The target was a DNA-binding MarR family transcriptional regulator from Actinomycetes: MHSSDAPEGASPPDKLWSLVTWLVGHVYVDSRRLVTDAFGNSTSRTDLAVLAGLAEYGPVSQAVLGRRLGMNLGDMVAVLKRLEAQAWVTRREDPQDRRRHTIAITDDGAAALDRLEERALAAQAELLEPLSPPQREQLVTLLQTIVGHHRDYRRPEGGASGTPA

The starting binder was a nanobody, numbered here sequentially along its chain: QVQLQESGGGLVQAGGSLRLSCAASGSISNFYSMGWYRQAPGKQRELVAAINNVGDTTYANSVKGRFTISRDNAANTVYLQMNSLKPEDTAVYYCNVEEAVTRYDEISYWGQGTQVTVSS

All structures and changes in binding described here were predicted by computation, not observed in experiments.

## Position 106

Tyrosine in place of Glu106, in the binder's CDR3, was predicted to be beneficial. Glutamate had hydrogen-bonded to the target's Gln62 and lain against Gln62 and Leu73. Tyrosine kept that packing, made a backbone hydrogen bond to Gln62 and also reached Val77. An aromatic ring probably suited this partly nonpolar helical surface better than a carboxylate. This variant became the parent.

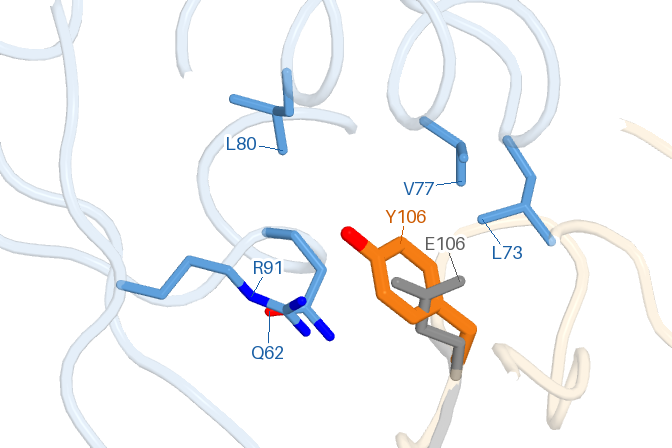
Tyrosine (orange, new) in place of Glu106 (gray, old), with the target's Gln62, Leu73 and Val77 (blue). Only one of the repeated predictions is pictured each time, with dashes for its possible hydrogen bonds; the text counts only contacts that most of the models share.

## Position 103

With glutamate in place of Arg103 in CDR3, predicted binding was weaker. The backbone hydrogen bond to the target's Leu73 survived, so the contacts did not explain the decline, although the new negative charge may have been unfavorable. The parent was retained.

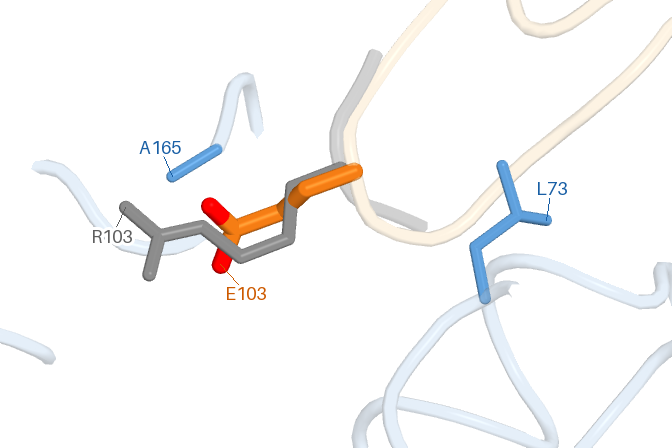
Glutamate in place of Arg103, with the target's Leu73.

## Position 32

The variant with leucine in place of Tyr32, in CDR1, outperformed the parent in silico. Tyrosine had rested on the target's Gly74 and Val77, whereas leucine met Leu73 and Val77, plausibly a closer match of aliphatic surfaces. Elsewhere, the binder's Glu98 gained contact with Val77 and its Arg103 lost the backbone bond to Leu73. Leu32 was carried forward.

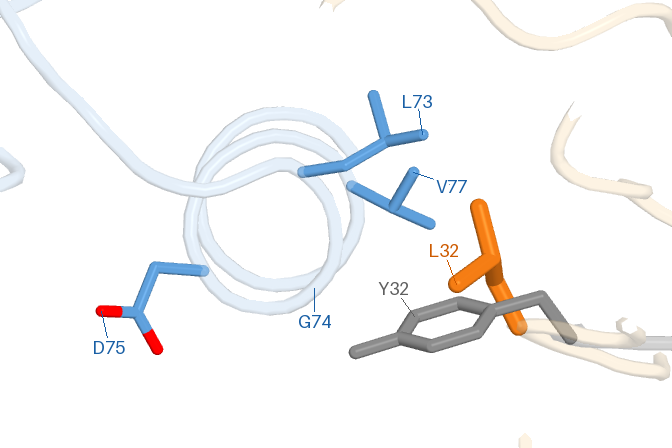
Leucine in place of Tyr32, with the target's Leu73, Gly74 and Val77.

## Positions 100, 105 and 106

Lysine in place of Ala100, proline in place of Asp105 and tryptophan in place of Tyr106, all in CDR3, were together predicted to be severely damaging. No reliable binding arrangement emerged. Proline could not reproduce the salt bridge from Asp105 to the target's Arg100, tryptophan may have crowded the Gln62 site, and lysine put a charge near Leu73. No single cause could be isolated, and all three were discarded.

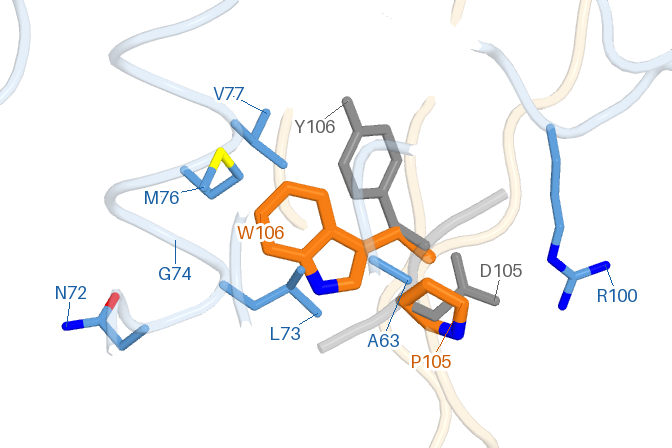
Tryptophan in place of Tyr106 and proline in place of Asp105, overlaid on the parent's pose, with the target's Ala63, Leu73, Val77 and Arg100.

## Position 58

Isoleucine in place of Thr58, in CDR2, was predicted to be neutral. Threonine had only grazed the target's Lys81, Arg82 and Ala85, while isoleucine settled against Ala78, Lys81 and Arg82. Extra nonpolar contact on this charged stretch of helix apparently added little, and threonine stayed.

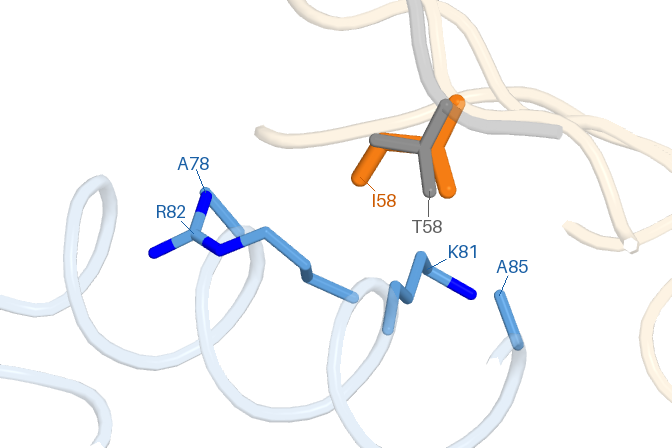
Isoleucine in place of Thr58, with the target's Ala78, Lys81, Arg82 and Ala85.

## Position 98

Proline in place of Glu98, in CDR3, was predicted to be highly deleterious. Glutamate had formed salt bridges with the target's Lys81 and Arg91 and lain against Val77 and Lys81. Proline merely brushed Val77, and the binder shifted on the target. Loss of charge pairing was a likely cause, perhaps compounded by proline's constraint on the backbone. The parent kept Glu98.

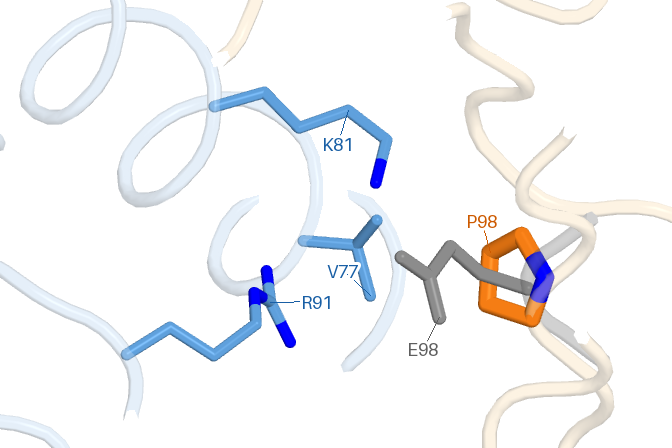
Proline in place of Glu98, with the target's Val77, Lys81 and Arg91.

## Position 104

Leucine in place of Tyr104, in CDR3, was predicted to be tolerated, with binding about unchanged. The ring had leaned on the target's Arg67, whereas leucine made only glancing contact with Ala63 and Leu73. The ring's packing therefore seemed to contribute little, though leucine offered no advantage and was not adopted.

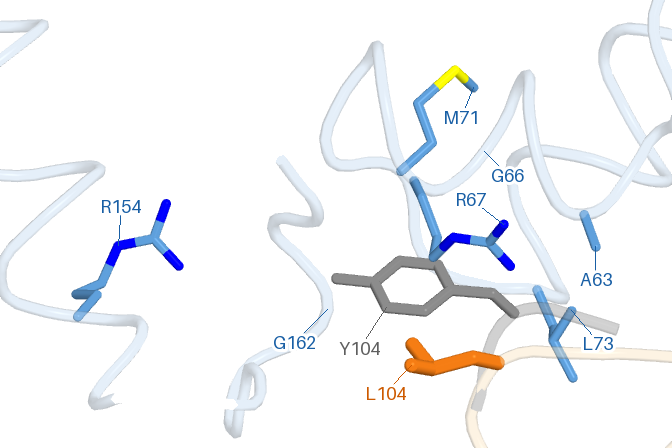
Leucine in place of Tyr104, with the target's Ala63, Arg67 and Leu73.

## Positions 32, 59 and 101

A variant with tryptophan in place of Leu32 (CDR1), phenylalanine in place of Tyr59 (CDR2) and threonine in place of Val101 (CDR3) was predicted to bind far worse. It could not be placed dependably on the target. Leu32 had fitted against the target's Leu73 and Val77, while the other two residues were peripheral. Tryptophan's bulk was thus a plausible but unproven cause, and the parent stood.

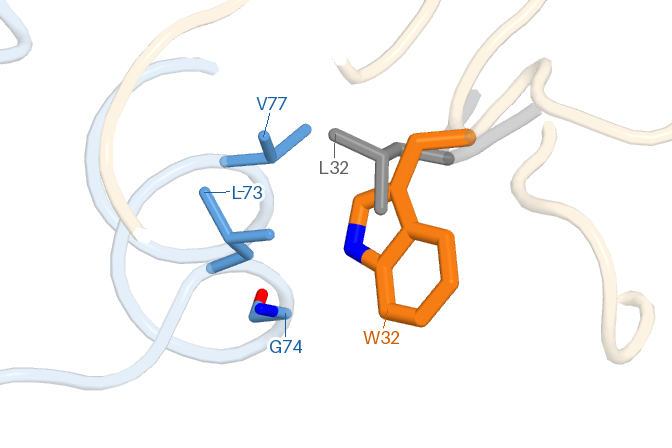
Tryptophan in place of Leu32, with the target's Leu73, Gly74 and Val77.

## Position 103 again

Histidine in place of Arg103 left predicted binding essentially the same. Both residues made only marginal contact with the target's Leu73. Set beside the earlier glutamate variant, this suggested that the position did not need a full positive charge but might disfavor a negative one. Arginine remained.

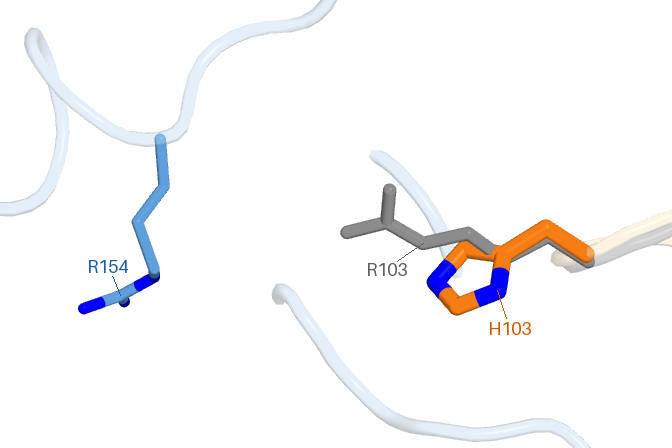
Histidine in place of Arg103, with the target's Arg154.

## Position 98 again

With tyrosine in place of Glu98, predicted binding was much weaker. No credible complex was obtained. Like proline, tyrosine lacked the carboxylate that had paired with the target's Lys81 and Arg91. Similar outcomes from such different side chains pointed to that charge as the missing feature, and Glu98 was retained.

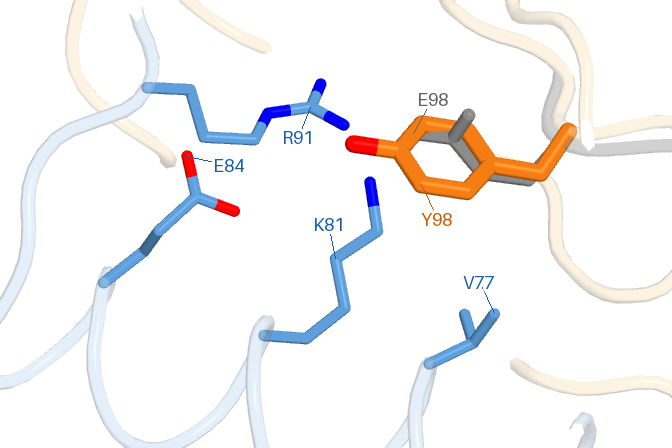
Tyrosine in place of Glu98, overlaid on the parent's pose, with the target's Val77, Lys81 and Arg91.

## Position 33

The variant with glutamine in place of Ser33, in CDR1, underperformed in silico. Serine had scarcely reached the target's Val77 and Lys81, while glutamine pressed against both. Added contact alone did not explain the result, but the longer polar side chain may have crowded the site that the binder's Glu98 used. Serine was kept.

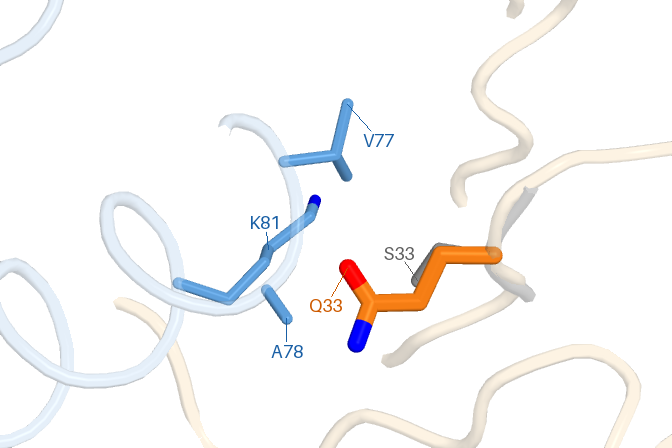
Glutamine in place of Ser33, with the target's Val77 and Lys81.

## Position 107

Leucine in place of Ile107, in CDR3, was predicted to be neutral. Both isomers lay against Arg99 and Arg100 in a loop of the target, which seemed indifferent to where the side chain branched. The parent was unchanged.

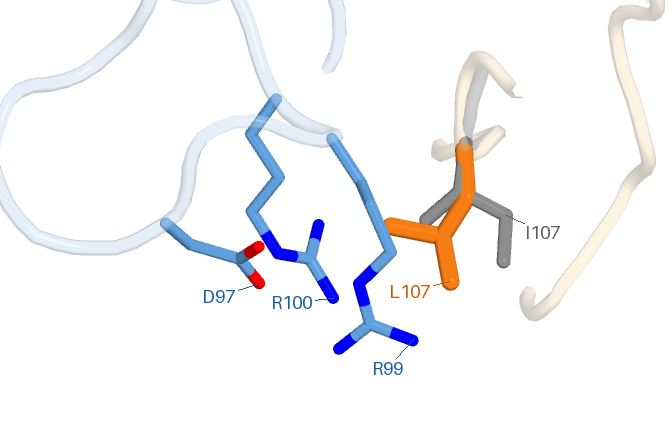
Leucine in place of Ile107, with the target's Arg99 and Arg100.

## Positions 52, 105 and 107

Threonine in place of Asn52 (CDR2), glutamate in place of Asp105 and tyrosine in place of Ile107 (both CDR3) were jointly predicted to be advantageous. Neither residue at position 52 made lasting contact with the target. Glu105 preserved the packing on the target's Ala63 and the salt bridge to Arg100. Tyr107 still lay against Arg99 and Arg100, where a ring could offer cation–π interactions.

Nearby, the binder's Tyr104 gained a backbone hydrogen bond to Gln62 and contact with Gly70, while its Tyr106 exchanged Leu73 for His101. The loop may have seated better as a whole, but no single replacement could be credited. This variant became the parent.

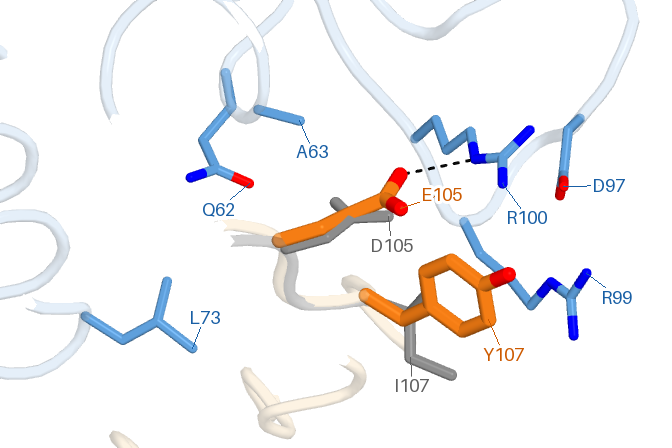
Glutamate in place of Asp105 and tyrosine in place of Ile107, with the target's Ala63, Arg99 and Arg100.

## Position 104 again

Isoleucine in place of Tyr104 was predicted to bind about as well as the parent. It gave up the ring's contacts with the target's Gly66, Arg67 and Gly70 but kept the backbone hydrogen bond to Gln62. As with leucine, the ring appeared dispensable. With nothing gained, tyrosine stayed.

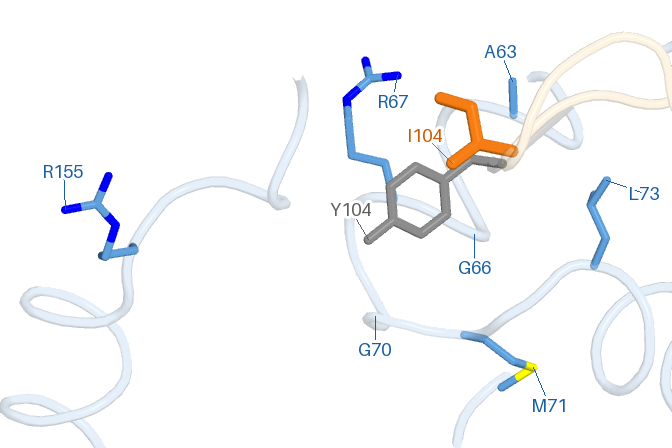
Isoleucine in place of Tyr104, with the target's Gly66, Arg67 and Gly70.

## Positions 32, 104 and 106

Isoleucine in place of Leu32, tryptophan in place of Tyr104 and glutamate in place of Tyr106 were together predicted to be deleterious. Ile32 still met the target's Leu73 and Val77. Trp104 covered Gly66 and Arg67 but lost Gly70 and the backbone bond to Gln62. Glu106 hydrogen-bonded to Gln62 and His101 and touched Leu73, but no longer reached Val77. Reversing the earlier gain at position 106 was a plausible cause, although this variant did not isolate it. None of the three was kept.

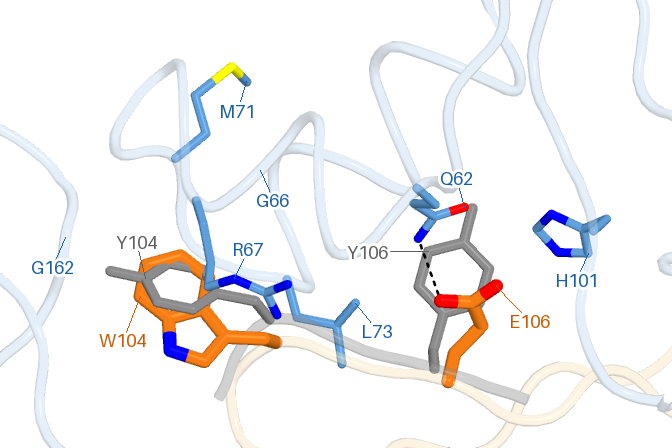
Tryptophan in place of Tyr104 and glutamate in place of Tyr106, with the target's Gln62, Gly66, Arg67 and His101.

## What the predictions favored

The best design carried Leu32, Thr52, Glu105, Tyr106 and Tyr107, and was predicted to bind far better than the starting nanobody, with a confidently modelled interface: QVQLQESGGGLVQAGGSLRLSCAASGSISNFLSMGWYRQAPGKQRELVAAITNVGDTTYANSVKGRFTISRDNAANTVYLQMNSLKPEDTAVYYCNVEEAVTRYEYYSYWGQGTQVTVSS

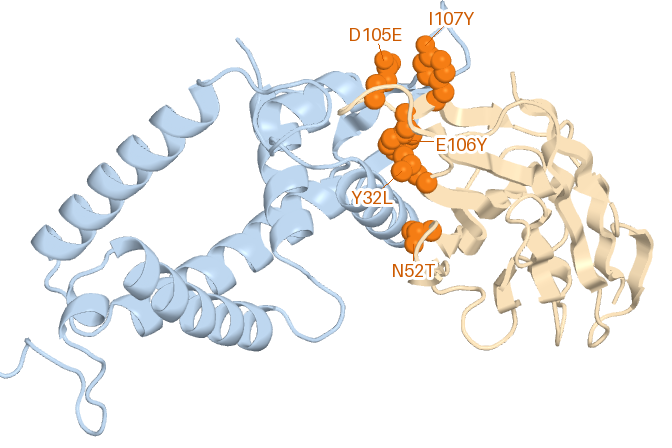
The final complex, with the target in pale blue, the binder in pale orange and the side chains that differ from the start as orange spheres.

The predictions favored a binder that paired with the target's basic residues and covered the nonpolar patch beside them. Glutamate at binder position 98, facing the target's Lys81 and Arg91, appeared critical. The binder's Tyr37, Leu47, Ala50 and Asn96 also engaged Lys81, though they were never varied. Leucine was preferred to tyrosine at position 32, against Leu73 and Val77, and tyrosine to glutamate at position 106, against Gln62 and Val77. Every improved variant kept an acid at position 105 for the target's Arg100, with an aliphatic or aromatic residue at 107 alongside Arg99 and Arg100.

Binder positions 58 and 104 accepted aliphatic replacements without gain. The predictions argued against removing the charge at 98, placing glutamate at 103 or enlarging Ser33 to glutamine. Tryptophan at 32 or 106 and proline at 105 were also suspect, but only as parts of combinations. More contact was not enough in itself, and predicted binding seemed to depend on matching each side chain's chemistry to the surface it faced.